The target is a DUF6877 domain-containing protein: MNIKPVPVALVGETLKSFAPLYELNQIACELPLSVLSDVKQRIGDWLASGGKETDPYIKQQVAYAQKVYQALKGGEKG

The starting antibody Fv, numbered sequentially along each chain, is: VH: QVQLQESGPGLVKPSQTLSLTCSFSGFSLTNEDDAVGWIRQPSGKGLEWLAHILYDDRKFYNPSLKSRLTISKDTSKNQVSLKITSVTAADTAVYFCAHGDNENMYLDYWGQGTLVTVSS VL: DIQMTQSTSSLSASVGDRVTITCRASQSIGSYLNWYQQKPGKAVKLLIYYASTLQSGVPSRFSGSGSGTDYTLTISSLQQEDFATYFCQQGTTQRLTFGQGTKLEIK

Backbone model:
Amino acid sequence: MNIKPVPVALVGETLKSFAPLYELNQIACELPLSVLSDVKQRIGDWLASGGKETDPYIKQQVAYAQKVYQALKGGEKG
Amino acid sequence: QVQLQESGPGLVKPSQTLSLTCSFSGFSLTNEDDAVGWIRQPSGKGLEWLAHILYDDRKFYNPSLKSRLTISKDTSKNQVSLKITSVTAADTAVYFCAHGDNENMYLDYWGQGTLVTVSS
Amino acid sequence: DIQMTQSTSSLSASVGDRVTITCRASQSIGSYLNWYQQKPGKAVKLLIYYASTLQSGVPSRFSGSGSGTDYTLTISSLQQEDFATYFCQQGTTQRLTFGQGTKLEIK
């Protein structure tokens, strides 16, 4: 999953809305393959049905992946 | 509190356009979690999702009926409208509108429904 | 599209019984599964969302479980007012699909 960077000059609601897939991309190579595959399928199906990368649904999928990542790192601050 | 009410014709002739209006209160269809959808139920049958519209005016249609459906909103009147063109007897059903979200895609508040009969 | 199957179209039970209604998705839906109750003459009511989260105001005798493709709605002690049709619905895409419904009849 390749995500273009959001311009740094954007602050607040717009910047937060672009961040979820960027955040996922930062941890993807360290996730178990089963978790990454499952998250990619749900994100893919959502987008294919006309959903947006900035929708709350996408944020939830990324948040799940982030929780798995944190658990693998030994439960550092969540 | 969230309330929705459907209005439309009781009887529509085949080949005409069915027009439905959902009037709602308790939300304004302006928050990222707000959606309004249309669902129908023919007598003795299950629920069939028709269309929904989001706070940001994105519109989604059941693919099996897409060419015949048009959904729109008027947030100043707290209304959502659905049109179904070229109706046949197969369009006879109770029509519901419902509030939903764009996170879990549930429909948490429904109107009571309005019966539309397509008959000569 | 994701098809939702409720294999039982109708079932009969007595007041006080434990009742289980099942729903199967054509692919994994990650617990994005909602349950609805429809009583004659009343608005459709959301009972459970995200597979197991009880909607506010719904009696605690209702519960949901499941994951992946297989989900259940359970009524732990059936009451007279639970006579209704129950629908499942997937929420993983912008194209909502419902199961065909299970009519619960009280003996």

All structures and outcomes are computed predictions, and none has been checked by experiment.

The first design carries heavy-chain p.Asp33Tyr in CDR-H1, which is expected to enhance affinity. The aspartate has no lasting contact with the target, whereas the tyrosine rests against target Pro56. Aromatic rings pair well with proline, which may account for the gain. Elsewhere, heavy-chain Asn104 replaces heavy-chain Glu103 in a hydrogen bond to target Gln60, and light-chain Tyr32 reaches target Arg42. This design becomes the incumbent, the best so far and the basis for further changes.

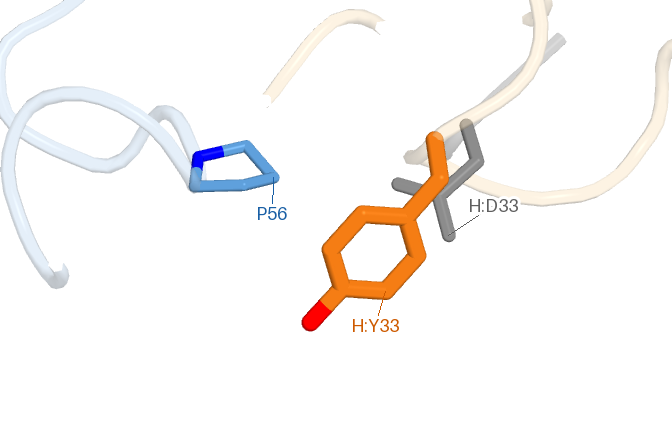
Heavy-chain p.Asp33Tyr beside target Pro56, with the old side chain in gray, the new one in orange and the target in blue. Each close-up shows one of several predicted models, with close polar atoms joined by dashes; a bond that most other predictions lack is treated as absent in the text.

With heavy-chain p.Glu32Trp, also in CDR-H1, predicted binding is much weaker. The glutamate lies against target Pro56, and the tryptophan design cannot be placed on the target with confidence. The bulky indole may not fit beside heavy-chain Tyr33, although no reliable contacts show this. The incumbent stays.

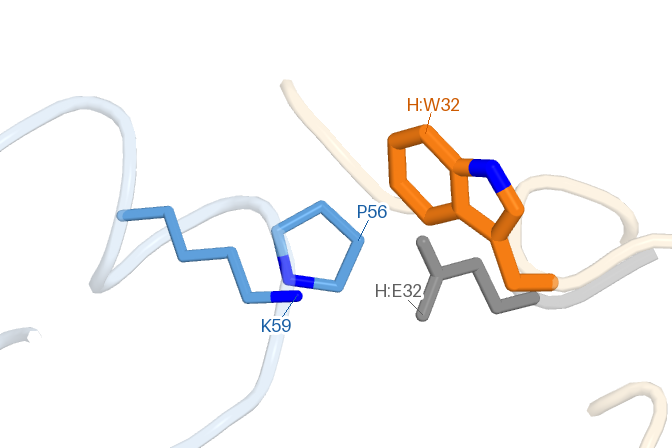
Heavy-chain p.Glu32Trp laid onto the earlier design's pose, with target Pro56 and Lys59.

At the same position, heavy-chain p.Glu32Asp is expected to reduce affinity. Aspartate keeps the charge but is one methylene shorter, and it no longer holds contact with target Pro56. The hydrogen bond from heavy-chain Asn104 to target Gln60 also disappears. Charge alone appears insufficient without the reach of glutamate, which is retained.

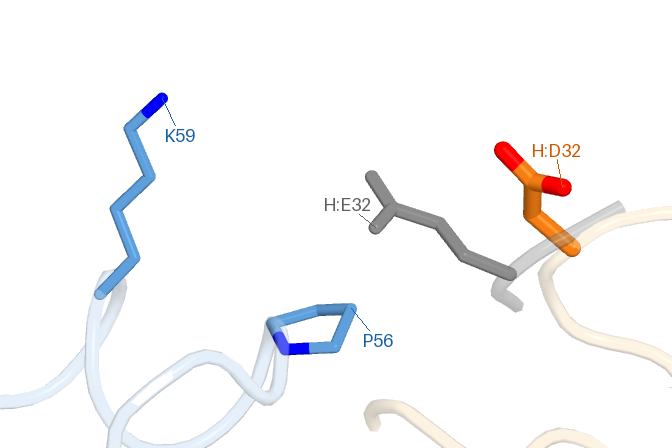
Heavy-chain p.Glu32Asp with target Pro56 and Lys59.

Combining light-chain p.Tyr32Thr in CDR-L1 with light-chain p.Gln94Ser in CDR-L3 is predicted to be very harmful. The tyrosine contacts target Arg42, Tyr57, Gln60 and Gln61 and hydrogen-bonds to those glutamines. Light-chain Gln94 sits against target Trp46 and Ser49, with a backbone hydrogen bond to the serine. The smaller side chains probably leave this surface uncovered, but the design has no dependable pose and the changes cannot be judged separately. Neither is kept.

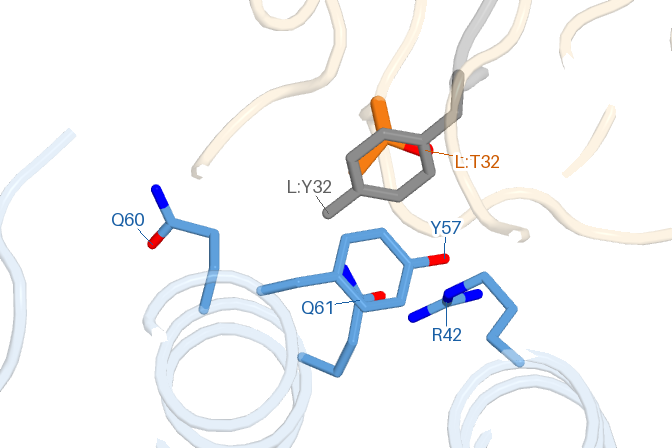
Light-chain p.Tyr32Thr with target Arg42, Tyr57, Gln60 and Gln61.

A design with heavy-chain p.Asn102Arg and p.Leu107Phe in CDR-H3 and light-chain p.Thr93Ser in CDR-L3 is expected to reduce affinity sharply. In the incumbent, the asparagine grazes target Trp46, Asp55, Pro56 and Tyr57, the leucine has no regular target partner, and the threonine meets target Asp45. No credible complex emerges after the changes, so the contacts do not identify the cause. The incumbent stands.

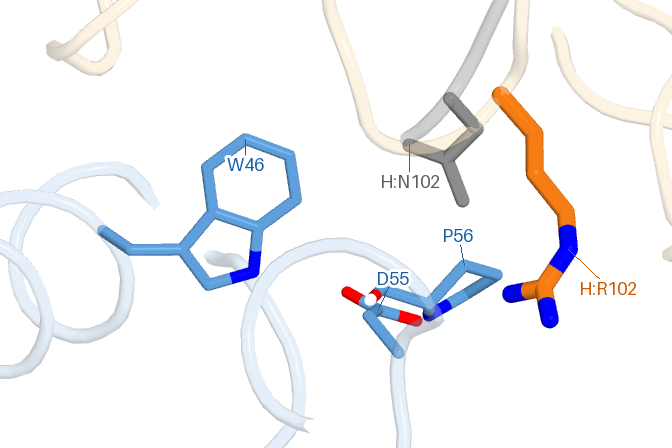
Heavy-chain p.Asn102Arg laid onto the earlier design's pose, with target Trp46, Asp55 and Pro56.

Heavy-chain p.Asn102Phe alone leaves predicted binding about the same. The ring settles against target Trp46 and Asp55, which the asparagine only brushes, but heavy-chain Asp56 loses its salt bridge to target Lys52. Better packing and a lost charge pair may offset each other. The change is not adopted.

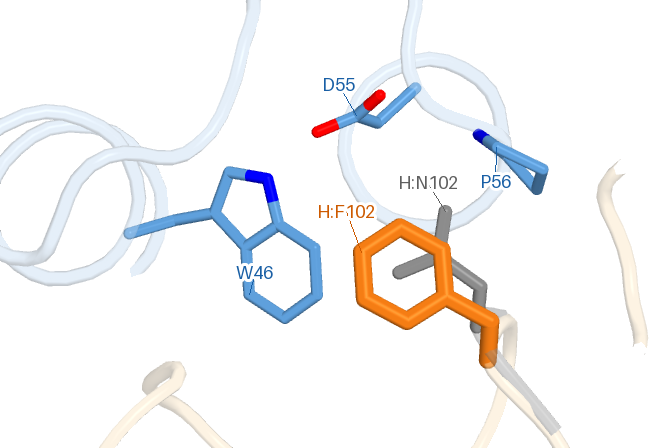
Heavy-chain p.Asn102Phe with target Trp46, Asp55 and Pro56.

With light-chain p.Gly30Phe in CDR-L1 and light-chain p.Arg95Tyr in CDR-L3, predicted binding is stronger. Glycine scarcely reaches target Arg42, while phenylalanine spreads over target Asp38, Gln41 and Arg42, a helical patch whose side-chain carbons can support a ring. The tyrosine meets target Ser49, whereas the incumbent's arginine has no consistent contact. Heavy-chain Glu32 also gains a salt bridge to target Lys59. These additions seem to outweigh the loss of hydrogen bonds from light-chain Gln27 and Ser28 to target Asp45 and Gln41, respectively, and of packing between light-chain Tyr32 and target Arg42. Both changes enter the incumbent.

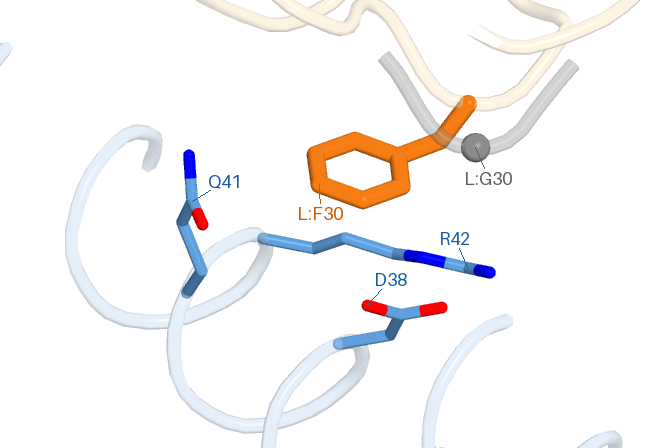
Light-chain p.Gly30Phe with target Asp38, Gln41 and Arg42.

Light-chain p.Phe30Ser is predicted to be harmful. Serine still touches target Arg42 but gives up target Asp38 and Gln41. Because nothing else is changed, the result suggests that the ring's broad coverage of this helix contributes in its own right. It leaves the value of light-chain Tyr95 open. The phenylalanine stays.

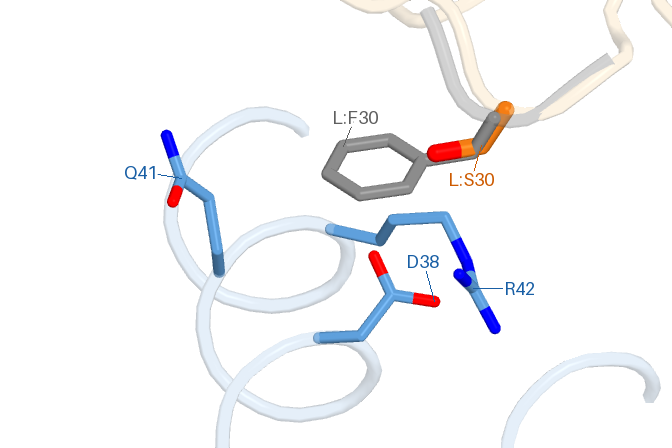
Light-chain p.Phe30Ser with target Asp38, Gln41 and Arg42.

In CDR-H3, heavy-chain p.Gly100Leu, p.Asn102Phe and p.Asn104Phe together are expected to enhance affinity. Heavy-chain Phe102 again lies against target Trp46 and Asp55, and now forms a backbone-to-backbone hydrogen bond with target Tyr57. Heavy-chain Phe104 trades the asparagine's hydrogen bond to target Gln60 for packing, while heavy-chain Glu103 gains a backbone hydrogen bond to that residue. The leucine, like the glycine, makes no sustained target contact, though it may shape the loop. Since p.Asn102Phe alone is neutral in an earlier background, the gain probably depends on its companions or its new context. All three changes are carried forward.

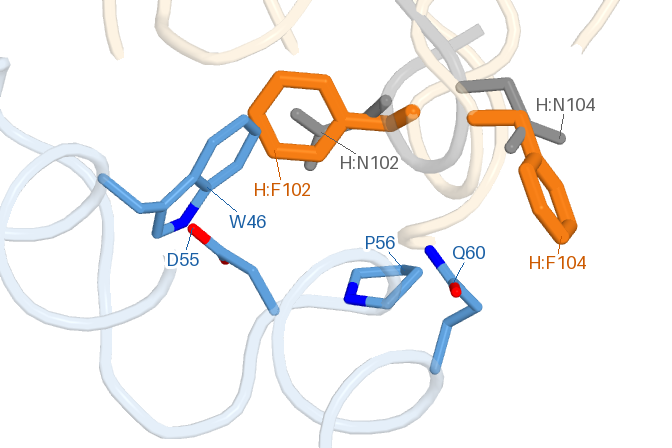
Heavy-chain p.Asn102Phe and p.Asn104Phe with target Trp46, Asp55, Pro56 and Gln60.

Light-chain p.Thr92Phe in CDR-L3 makes predicted binding far weaker. The threonine has a backbone hydrogen bond to target Tyr57, and the phenylalanine design finds no reliable placement. Where the main chain approaches the target so closely, there may be little room for a ring. The incumbent keeps threonine.

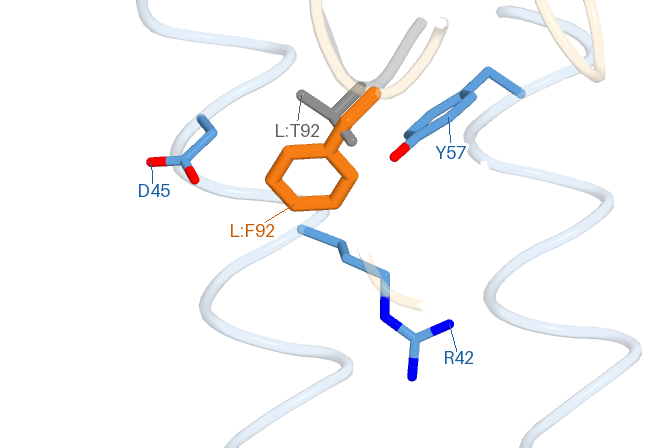
Light-chain p.Thr92Phe laid onto the earlier design's pose, with target Arg42, Asp45 and Tyr57.

In the same loop, light-chain p.Gln94Phe is expected to reduce affinity greatly. The ring keeps contact with target Trp46 and Ser49 and extends to target Gly50 and Gly51, but the backbone hydrogen bond to the serine is lost. So are the backbone hydrogen bonds from heavy-chain Phe102 to target Tyr57 and from heavy-chain Glu103 to target Gln60, and heavy-chain Phe60 leaves target Gly50. Wider local contact apparently comes at the expense of the heavy chain's fit. The change is discarded.

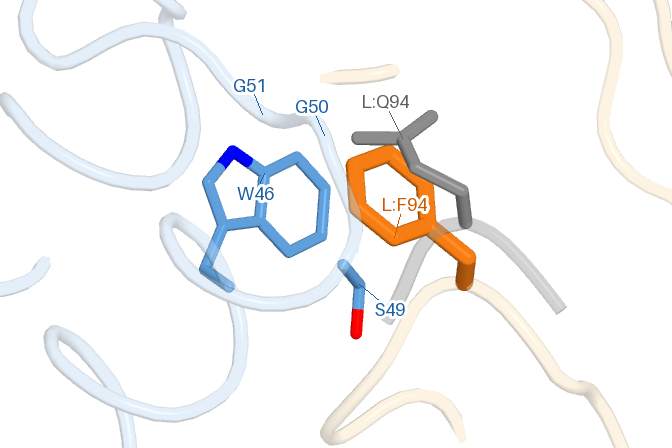
Light-chain p.Gln94Phe with target Trp46, Ser49, Gly50 and Gly51.

The pairing of heavy-chain p.Arg58Asp in CDR-H2 with light-chain p.Tyr95Gln is predicted to be highly harmful. The arginine forms a salt bridge with target Asp55 and lies along target Lys52 despite their like charges, and the tyrosine rests on target Ser49. An aspartate could be repelled by target Asp55, but the new pose is uncertain and the light-chain change may share the blame. The incumbent is unchanged.

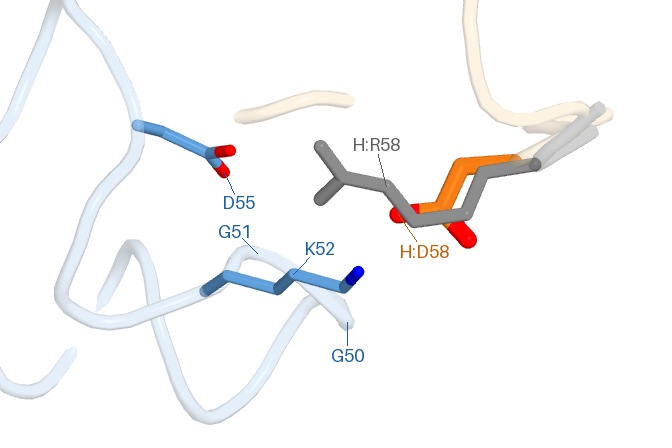
Heavy-chain p.Arg58Asp laid onto the earlier design's pose, with target Gly50, Gly51, Lys52 and Asp55.

For heavy-chain p.Phe102Gln with p.Phe104His, predicted binding is weaker. Glutamine preserves the backbone bond to target Tyr57 but not the packing against target Trp46 and Asp55, and histidine only skims target Gln60. Packing against target Ser49 also passes from light-chain Gln94 to light-chain Thr93. The result suggests that at least one of the phenyl rings supplies useful nonpolar contact, and both are retained.

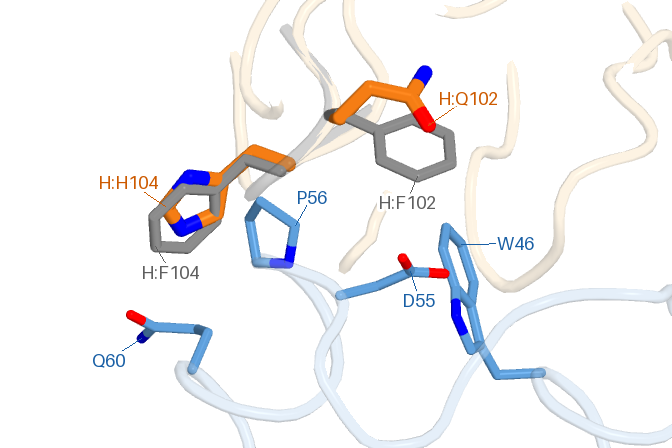
Heavy-chain p.Phe102Gln and p.Phe104His with target Trp46, Asp55, Pro56 and Gln60.

Heavy-chain p.Phe60Tyr in CDR-H2, joined by light-chain p.Phe30Tyr and p.Thr92Ala, is expected to reduce affinity substantially. Heavy-chain Tyr60 adds a hydrogen bond to the backbone of target Gly50. Light-chain Tyr30 hydrogen-bonds to target Gln41 and Asp45 but leaves target Asp38, and the alanine keeps the backbone bond to target Tyr57. However, heavy-chain Phe102 and Glu103 lose their backbone bonds to the target, and light-chain Tyr32 no longer packs against target Gln60. The new polar contacts may fail to repay this disruption, which cannot be traced to a single change. None is kept.

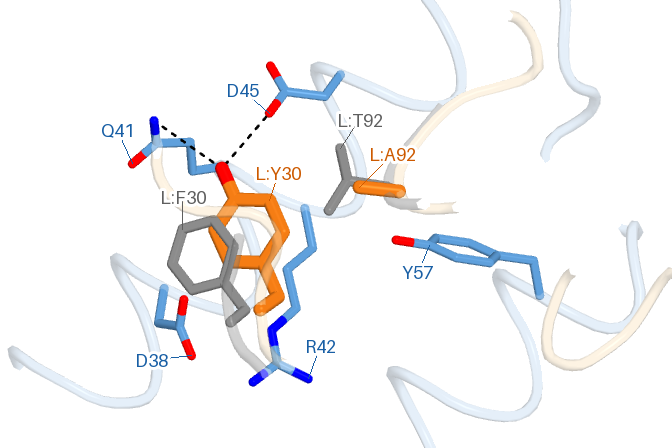
Light-chain p.Phe30Tyr and p.Thr92Ala with target Asp38, Gln41, Arg42, Asp45 and Tyr57.

When heavy-chain p.Glu32Trp in CDR-H1 and p.Asp56Gln in CDR-H2 accompany light-chain p.Tyr95Gln, predicted binding is much weaker. The changes remove the acidic partners of target Lys59 and Lys52 and the ring on target Ser49, and no trustworthy pose results. The tryptophan alone is very harmful in an earlier prediction and may suffice here, so little can be inferred about the other changes. The incumbent remains.

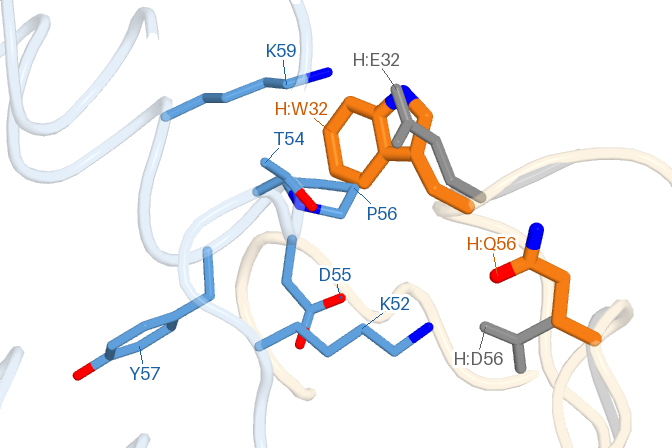
Heavy-chain p.Glu32Trp and p.Asp56Gln laid onto the earlier design's pose, with target Lys52, Thr54, Asp55, Pro56, Tyr57 and Lys59.

Heavy-chain p.Glu103Thr in CDR-H3 is predicted to be harmless, with no clear benefit. Threonine maintains the packing against target Pro56 and Gln60, although target Gln60 loses the backbone hydrogen bond from this position and its packing with light-chain Tyr32. The negative charge appears dispensable here. The incumbent nevertheless keeps glutamate.

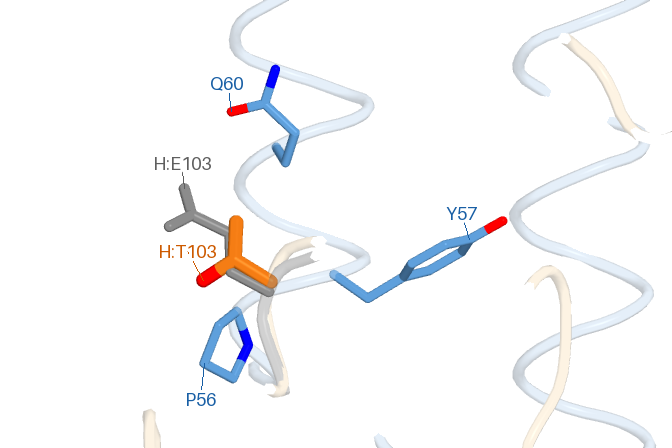
Heavy-chain p.Glu103Thr with target Pro56, Tyr57 and Gln60.

Heavy-chain p.Arg58Ser together with p.Glu103Thr is expected to reduce affinity by a wide margin. Serine loses the arginine's hold on target Lys52 and Asp55, the antibody shifts, and the threonine only brushes target Tyr57 and Gln60. Heavy-chain Glu32 loses its salt bridge to target Lys59, while heavy-chain Phe102 parts from target Asp55 and loses its bond to target Tyr57. Since the threonine alone is tolerated, removal of the arginine is the likely cause, perhaps because its salt bridge anchors the pose. Neither change is adopted.

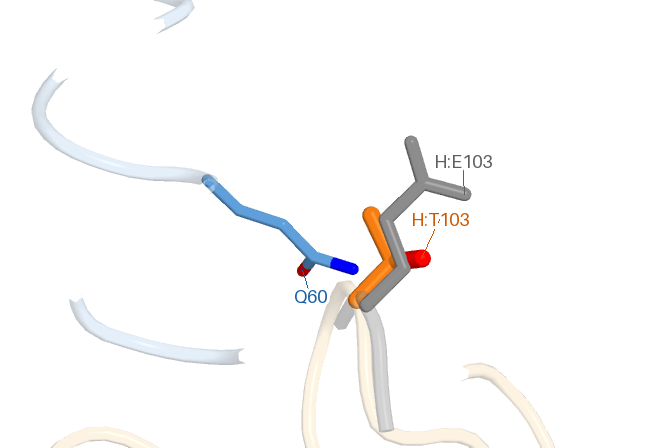
Heavy-chain p.Glu103Thr with target Gln60, the old binder laid onto the new pose.

The best design overall carries heavy-chain p.Asp33Tyr, p.Gly100Leu, p.Asn102Phe and p.Asn104Phe with light-chain p.Gly30Phe and p.Arg95Tyr. Its predicted binding is far stronger than that of the starting antibody, and its interface is modelled with confidence.

Its sequence is: VH: QVQLQESGPGLVKPSQTLSLTCSFSGFSLTNEYDAVGWIRQPSGKGLEWLAHILYDDRKFYNPSLKSRLTISKDTSKNQVSLKITSVTAADTAVYFCAHLDFEFMYLDYWGQGTLVTVSS VL: DIQMTQSTSSLSASVGDRVTITCRASQSIFSYLNWYQQKPGKAVKLLIYYASTLQSGVPSRFSGSGSGTDYTLTISSLQQEDFATYFCQQGTTQYLTFGQGTKLEIK

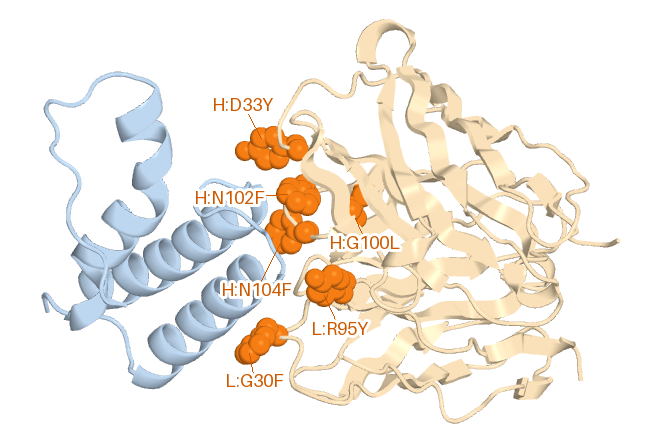
The whole final complex, with the target in pale blue, the antibody in pale orange and the side chains that differ from the start as orange spheres.

Against this target, the predictions favor aromatic side chains at selected sites. The most direct support is for heavy-chain Tyr33 on target Pro56 and light-chain Phe30 on target Asp38, Gln41 and Arg42. Heavy-chain Phe102 on target Trp46 and Asp55 and heavy-chain Phe104 on target Gln60 are supported as a pair. Heavy-chain Leu100 and light-chain Tyr95 accompany predicted gains but are never tested alone.

Around these rings, the predictions favor keeping the polar contacts. Heavy-chain Arg58 offers a long, positive side chain to target Asp55, and heavy-chain Glu32 has the length and charge to reach target Pro56 and Lys59. Light-chain Gln94 suits target Trp46 and Ser49, and the compact light-chain Thr92 fits beside target Tyr57. Heavy-chain Asp56 opposite target Lys52 and light-chain Tyr32 at target Gln60 and Gln61 also appear worth preserving, though they are altered only in combinations. Heavy-chain position 103 accepts either glutamate or threonine.

The predictions disfavor large rings at heavy-chain position 32 and light-chain positions 92 and 94, and short side chains at heavy-chain positions 32 and 58 and light-chain position 30. They also disfavor designs that add local contacts while pulling the CDR-H3 backbone away from target Tyr57.